The starting design is a 93-residue minibinder that sits edge-on against holo-[acyl-carrier-protein] synthase from Myxococcia.

Target sequence: MRGIGTDIVDVRRLSRSMRRQASFVEMVFSENERRFCDAQPRPDRHYAARFAAKEAFLKALGMGVFGGVALREIEVVREPGGASLLRLGPTAAAALRQAGGDHPLLSLSHQREMALAFVVVP

Starting design: SLNLSRKERIKRFVDMVNRGKIRISVKGDVPDDILIKALKILLSAFGIKTKEEYIELKKELEKAAKEAREKGKDDIASNLELIIEILEKAIAQ

In silico complex, binder last:
């Protein structure tokens, strides 16, 4: 096991950040993620879950936000049947390989106005 | 995947935190019950589930945090201290 990252995000705090910074959403989330989240009854909950997943991935690798990996490269993809997976752009994939990892595992959960993400790098 | 003793399971968890392999972060004002739930999920993956196990884990984490601070490993120490803080809340339930 190469690492475990856990991040817990207050949906309301993230929602406020998204409203205050016009470019935040485009900087952090891929176009696919934005289309998915905006299509949901509560987009802010889904945005918060994805933000938590990206942070949990970086934590699992022991990286900070200044580690050179754009957050939009750490993409959450919803599979048929409802499972969520991480799909990695080139910089994120290279960081994973450099840490000795191969396949990140993602678990997402919601409770009230909180989003929880767990990422395991085997 | 062997059945490890309580002491060995706790040592595994503490060692991984000490090496920066388990990291937790919290964004915003998260209610205590949600923090506790998240920590319990994480600890159960290591077979750490009972209040007595939590109390023993807290003692070991405190030793590790003190050592990390003394060695100038502030990021590791801060992560250990966050886990301790949440664990104290779980024990107090």
């Amino acid at each position: 096991m190469r690492g475990i990252g856990t991040d817990i995000v207050d949906v309301r705090r993230l929602s406020r950040s998204m409203r205050r910074q016009a470019s935040f959403v485009e900087m952090v989330f891929s176009e696919n993620e934005r289309r998915f989240c905006d299509a949901q009854p509560r987009p802010d909950r889904h945005y918060a879950a994805r933000f938590a997943a990206k942070e949990a991935f970086l934590k699992a690798l022991g990286m900070g936000v200044f580690g050179g990996v754009a957050l939009r490269e750490i993409e959450v993809v919803r599979e048929p049947g409802g499972a969520s997976l991480l799909r990695l752009g080139p910089t994120a994939a290279a960081a994973l390989r450099q840490a000795g990892g191969d396949h990140p595992l993602l678990s997402l959960s919601h409770q009230r106005e909180m989003a929880l993400a767990f990422v395991v790098v085997p | 995947s062997l059945n490890l003793s309580r002491k060995e399971r706790i040592k595994r968890f503490v060692d991984m935190v000490n090496r920066g392999k388990i990291r937790i972060s919290v964004k915003g004002d998260v209610p205590d019950d949600i923090l506790i739930k998240a920590l319990k999920i994480l600890l159960s993956a290591f077979g750490i589930k009972t209040k007595e196990e939590y109390i023993e884990l807290k003692k070991e984490l405190e030793k590790a945090a003190k050592e990390a601070r003394e060695k100038g490993k502030d990021d590791i120490a801060s992560n250990l201290e966050l886990i301790i803080e949440i664990l104290e809340k779980a024990i107090a339930q």

The binder's first strand runs along the target's Ile4 to Asp10, joined by backbone hydrogen bonds. Its second helix lies across the neighboring sheet, reaching target Arg112, Met114, Leu116 and Phe118. All binder residues discussed here fall between positions 16 and 46; the other numbers belong to the target.

Every structure and every effect on binding here is computed, not measured. Each candidate is compared with the parent, the best design so far.

## Candidate 1: position 46

Q: If I introduce F46M, does predicted binding go down?

A: No, it holds steady. In helix 2, Phe46 rests against target Ile4. Methionine keeps that contact and reaches Met1, while binder Ile22 loses Ile4. The flexible, greasy chain seems a fair substitute for the ring, but the parent stays.

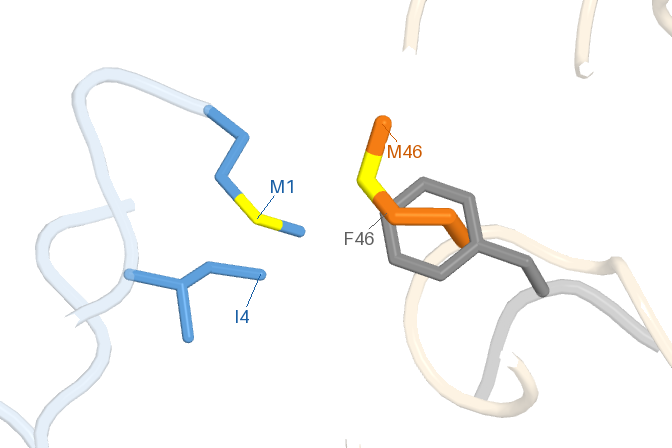
F46M near target Met1 and Ile4, with the old side chain gray, the new one orange and target residues blue. Each close-up shows one of several predicted models, with close polar atoms joined by dashes; the description keeps to bonds found in a majority of the models.

## Candidate 2: positions 16, 27 and 28

Q: Is M16N+K27H+G28P a predicted upgrade?

A: No, a large downgrade, with no reliable placement on the target. In the parent, Met16 touches target Met1, and Gly28 grazes Asp10 and Arg13. Lys27 forms a salt bridge with Asp7 and backbone bonds with Ile8 and Asp10. Losing its charge could hurt, as could a rigid proline at the strand's end, but the swaps cannot be judged separately.

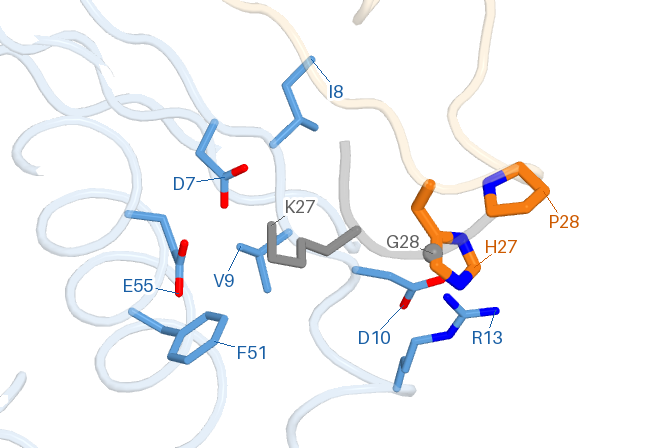
K27H and G28P beside target Asp7 through Asp10, Arg13, Phe51 and Glu55.

## Candidate 3: position 37

Q: Would K37D hurt the binder's modelled grip?

A: No, it should hold steady. Lys37, on helix 2, hydrogen-bonds to target Gln111, which the shorter aspartate only brushes. That bond appears dispensable, though with nothing gained the parent keeps lysine.

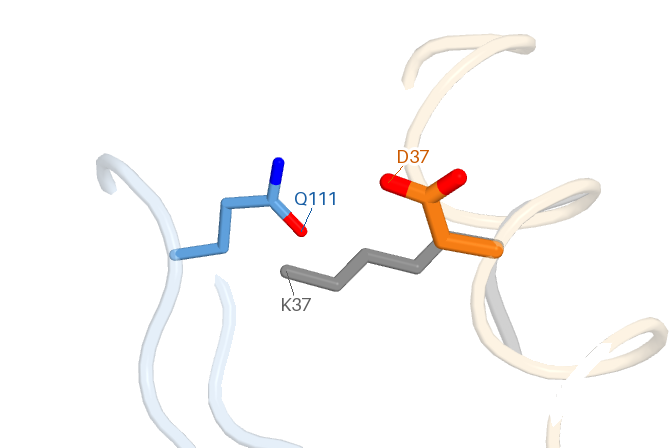
K37D next to target Gln111.

## Candidate 4: position 22

Q: Claim: I22V is predicted to bind better than the parent. Agree or disagree?

A: Agree, it binds better in the model and becomes the parent. Valine keeps this strand position's contact with target Ile4, and binder Phe46 now reaches Met1. Trimming a methyl group may let this corner settle more closely.

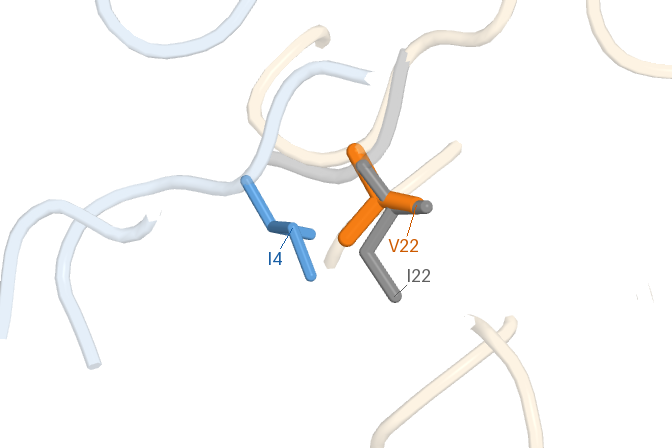
I22V beside target Ile4.

## Candidate 5: position 46

Q: If I introduce F46L, does computed binding go down?

A: Yes, it drops, so Phe46 stays. Leucine touches the same target Met1 and Ile4, and binder Ala38 even picks up Phe118, so the contacts don't explain the loss. Since methionine was tolerated, leucine's shorter, branched shape may fit less well.

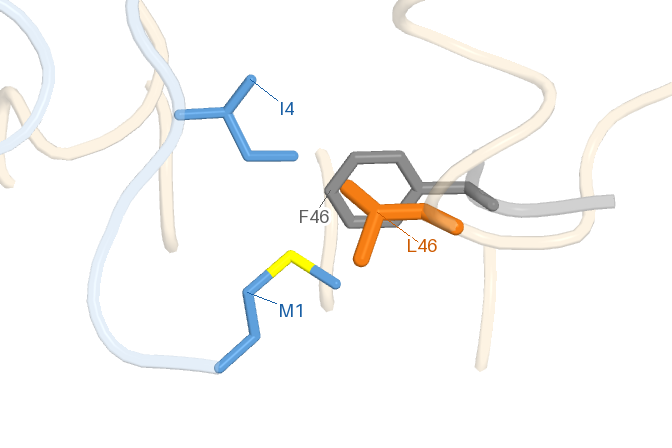
F46L with target Met1 and Ile4.

## Candidate 6: position 41

Q: Is I41K an upgrade in the model?

A: Yes, an upgrade, and it carries forward. Ile41, on helix 2, leans against target Phe118. Lysine preserves that contact and adds a hydrogen bond to Ser107. It probably suits this mixed surface because its hydrocarbon stem can cover the ring while its amine reaches the hydroxyl.

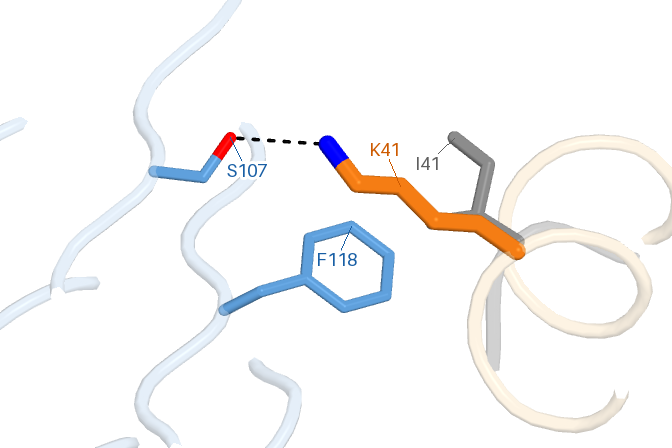
I41K with target Ser107 and Phe118.

## Candidate 7: positions 22, 23 and 45

Q: Would V22A+R23F+A45Q weaken the predicted grip?

A: No, it would improve it, and all three swaps enter the parent. Ala22 largely withdraws from target Ile4, while Gln45 on helix 2 settles against it as alanine hardly did. Phe23 retains arginine's backbone bonds to Ile4 and Thr6 and its contact with Lys59.

Elsewhere, binder Lys21 gains a bond to target Leu61's backbone, Met16 meets Gly3, and Ser25 lets go of Lys59. Removing a positive charge beside Lys59 may help, but no single swap can take the credit.

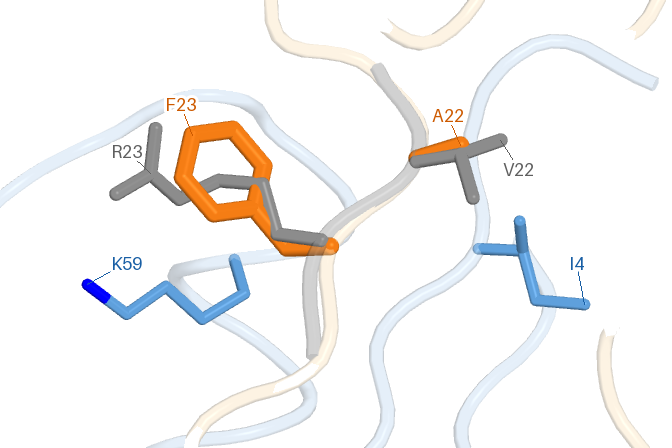
R23F and V22A near target Ile4 and Lys59.

## Candidate 8: position 26

Q: Claim: V26E is a better predicted binder than the parent. Agree or disagree?

A: Disagree; it fares far worse, and the model cannot settle on a bound arrangement. Val26, in the strand, lightly touches target Asp7 and Ile8. A carboxylate probably suits neither the acidic neighbor nor the greasy one, so valine stays.

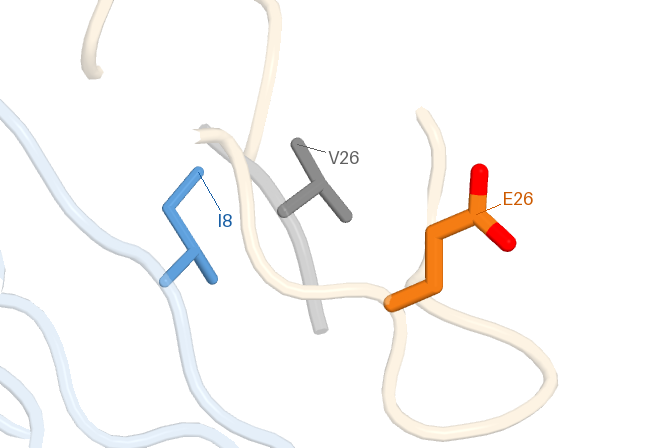
V26E, laid onto the parent's pose, beside target Ile8.

## Candidate 9: position 34

Q: If I introduce I34Y, does predicted binding go down?

A: Yes, it drops sharply. Ile34, on helix 2, nestles among target Gln111, Arg112, Met114 and Leu116. Tyrosine keeps only Met114, and binder Lys41 loses its bond to Ser107. The ring is likely too bulky for this spot and may displace the helix. Isoleucine stays.

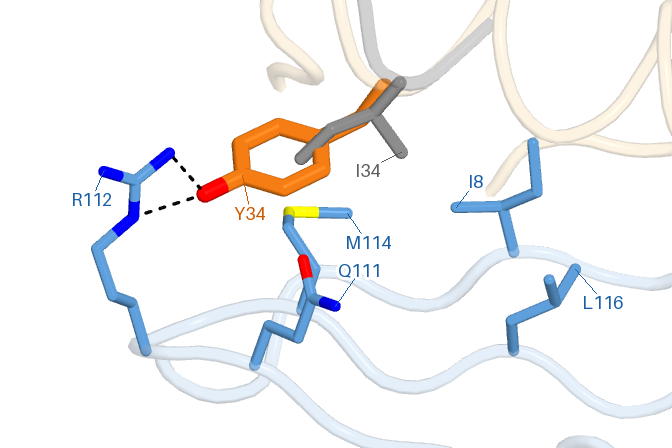
I34Y among target Ile8, Gln111, Arg112, Met114 and Leu116.

## Candidate 10: position 37

Q: Is K37E a computed upgrade?

A: No, more of a sidegrade, leaving the parent unchanged. Glutamate gives up lysine's hydrogen bond to target Gln111 and finds no lasting partner. As with aspartate, reversing the charge seems to matter little here.

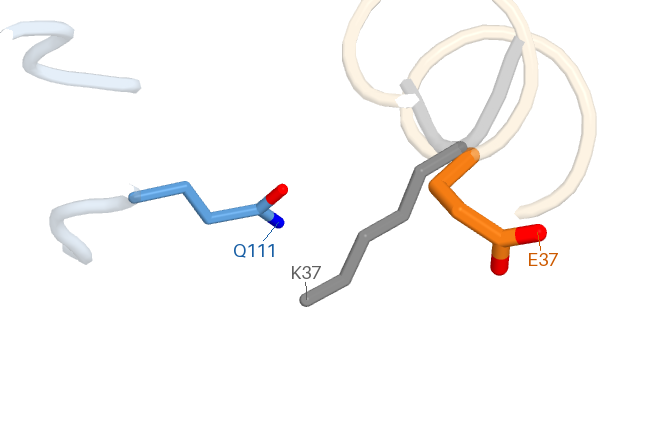
K37E near target Gln111.

## Candidate 11: position 26

Q: Would V26I hurt the binder's modelled hold on the target?

A: No, it would improve it, making this the new parent. Where valine only skimmed target Ile8, isoleucine sits firmly against it. Given glutamate's result, this position seems to favor a hydrophobic, strand-friendly side chain with enough reach.

The rest of the strand adjusts too. Binder Phe23 gains target Ile4 and Gly5, and Lys21 gains Arg2. Meanwhile Met16 leaves Gly3, Ile24 leaves Thr6, and Lys27 loses its salt bridge to Asp7.

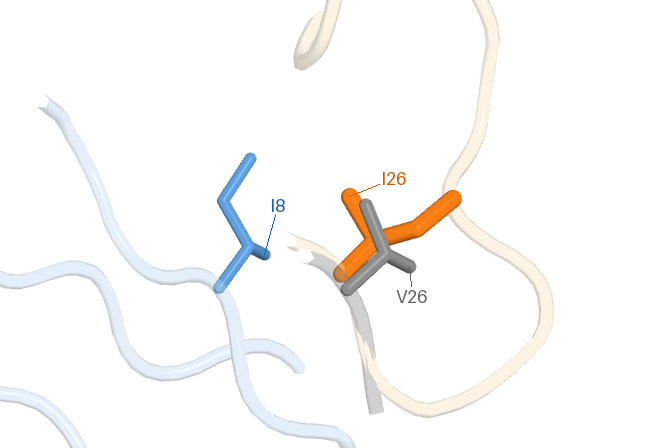
V26I beside target Ile8.

## Candidate 12: position 45

Q: Claim: Q45F is expected to outbind the parent. Agree or disagree?

A: Disagree; it is predicted to bind worse, so Gln45 stays. Glutamine lies against target Ile4 and Phe118. Phenylalanine keeps Ile4 but trades Phe118 for Met1 and Val120. Along the strand, binder Phe23 loses Ile4 and Gly5 and Lys21 loses Arg2, although other contacts form. The larger ring may nudge the binder into a poorer fit.

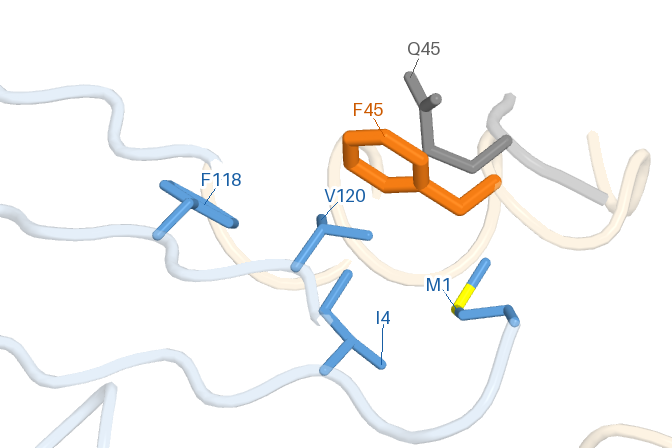
Q45F with target Met1, Ile4, Phe118 and Val120.

## Candidate 13: positions 24, 29 and 42

Q: If I introduce I24E+D29E+L42I, does modelled binding go down?

A: Yes, steeply, and no trustworthy complex emerges. In the parent, Ile24 grazes target Thr6 and Ile8, Asp29 in the loop grazes Met114, and Leu42 on helix 2 presses against Ile4. A charge at the hydrophobic strand position 24 is a plausible culprit, though it is not tested alone. None of these swaps is kept.

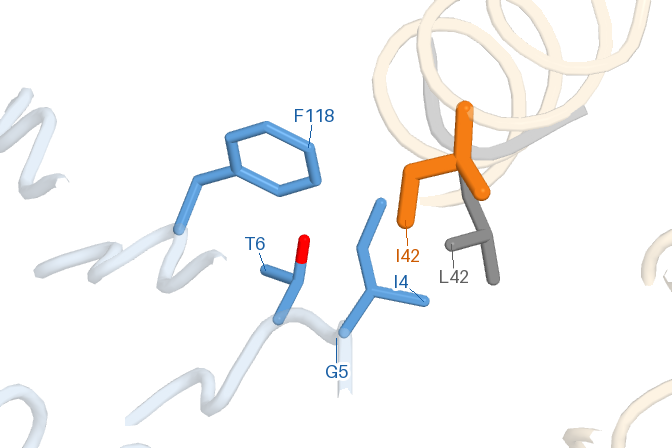
L42I, laid onto the parent's pose, near target Ile4, Gly5, Thr6 and Phe118.

## Candidate 14: position 25

Q: Is S25E a predicted upgrade?

A: No, a major downgrade. Ser25, midway along the strand, hydrogen-bonds to target Asp7. Glutamate keeps the backbone bonds to Thr6 and Ile8 and gains a salt bridge with Lys59, but it loses the Asp7 bond and puts negative charge close to Asp7 and Glu55. That repulsion probably outweighs the new bridge, and serine stays.

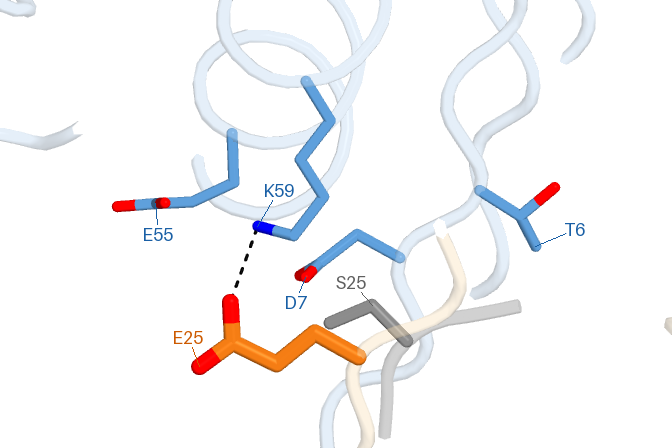
S25E among target Thr6, Asp7, Glu55 and Lys59.

## Candidate 15: positions 33, 35 and 46

Q: Would D33E+L35W+F46Y hurt the computed grip?

A: Yes, it would weaken it greatly, leaving the binder's placement uncertain. All three positions are on helix 2. In the parent, Asp33 forms a salt bridge with target Arg112, Leu35 just reaches Ile8, and Phe46 touches Ile4. Tryptophan could crowd the fold or the interface, but the blame cannot be divided. The parent stands.

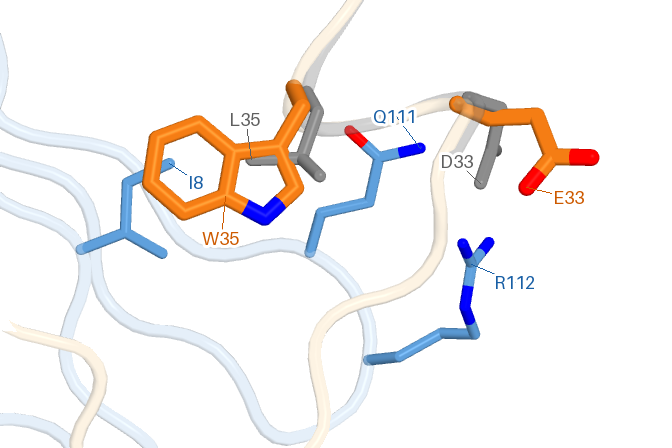
L35W and D33E, laid onto the parent's pose, near target Ile8, Gln111 and Arg112.

## Candidate 16: positions 21, 23 and 34

Q: Claim: K21L+F23H+I34H beats the parent in predicted binding. Agree or disagree?

A: Disagree; it comes out far worse and is set aside. Leu21 keeps the backbone bond to target Ile4 but loses lysine's contacts with Arg2 and Leu61. His23 keeps its backbone bonds and Lys59, giving up phenylalanine's packing against Ile4, Gly5, Thr6, Ala56 and Ala60. His34 gains a hydrogen bond to Arg112 but loses Leu116. Thinner packing at both ends of the interface may explain the result, without singling out one swap.

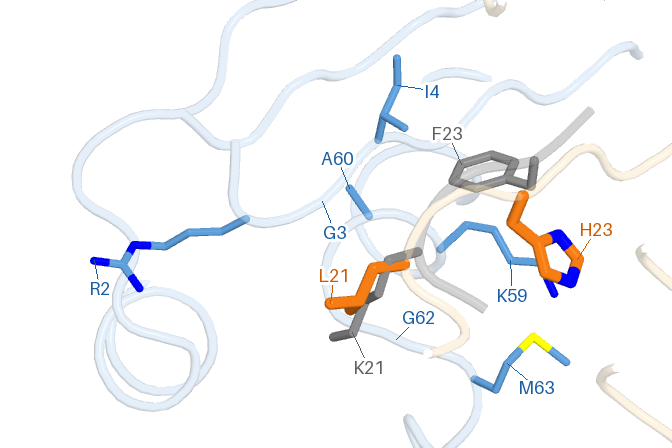
F23H and K21L near target Arg2, Gly3, Ile4, Lys59, Ala60, Gly62 and Met63.

## Candidate 17: position 37

Q: If I introduce K37L, does predicted binding go down?

A: Yes, it drops, so lysine remains. In this parent Lys37 only skims target Gln111, whereas leucine rests against it. Binder Lys27 regains its Asp7 salt bridge, but Phe23 and Lys21 lose some packing. Since lysine, aspartate and glutamate are all tolerated, this may be a water-exposed position that prefers a polar side chain.

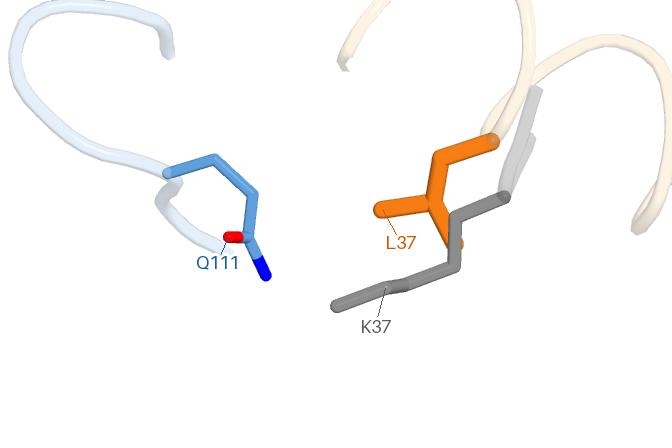
K37L beside target Gln111.

## What this target wants

The best design is candidate 11, which carries I22A+R23F+V26I+I41K+A45Q. It is predicted to bind far better than the starting design, with a confidently modelled interface.

Final design: SLNLSRKERIKRFVDMVNRGKAFISIKGDVPDDILIKALKKLLSQFGIKTKEEYIELKKELEKAAKEAREKGKDDIASNLELIIEILEKAIAQ

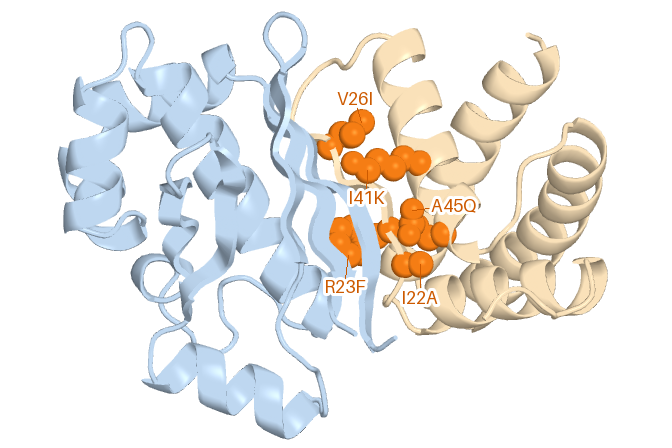
The whole final complex, with the target pale blue, the binder pale orange and side chains that differ from the start as orange spheres.

The predictions favor a binder strand whose positions 21, 23, 25 and 27 make backbone bonds along target Ile4 to Asp10. Along it, they favor a smaller residue than isoleucine at 22, a small hydrogen-bonding serine at 25 beside Asp7, and isoleucine at 26 against Ile8. Phe23 covers the patch around target Ala56, Lys59 and Ala60, though it is never tested alone. Lys21 reaches Leu61's backbone, and Lys27 pairs with Glu55.

On helix 2, the predictions favor a compact hydrophobic residue at 34 against target Met114 and Leu116, and lysine at 41 to span Phe118 and Ser107. Asp33 pairs with Arg112, while Leu42, Gln45 and Phe46 gather around Ile4. Position 37 accepts either charge.

They disfavor glutamate at 25 or 26, tyrosine at 34, phenylalanine at 45, and leucine at 37 or 46. Several of those swaps add a contact and still lose, so a new side chain has to suit the charge and space of its whole neighborhood.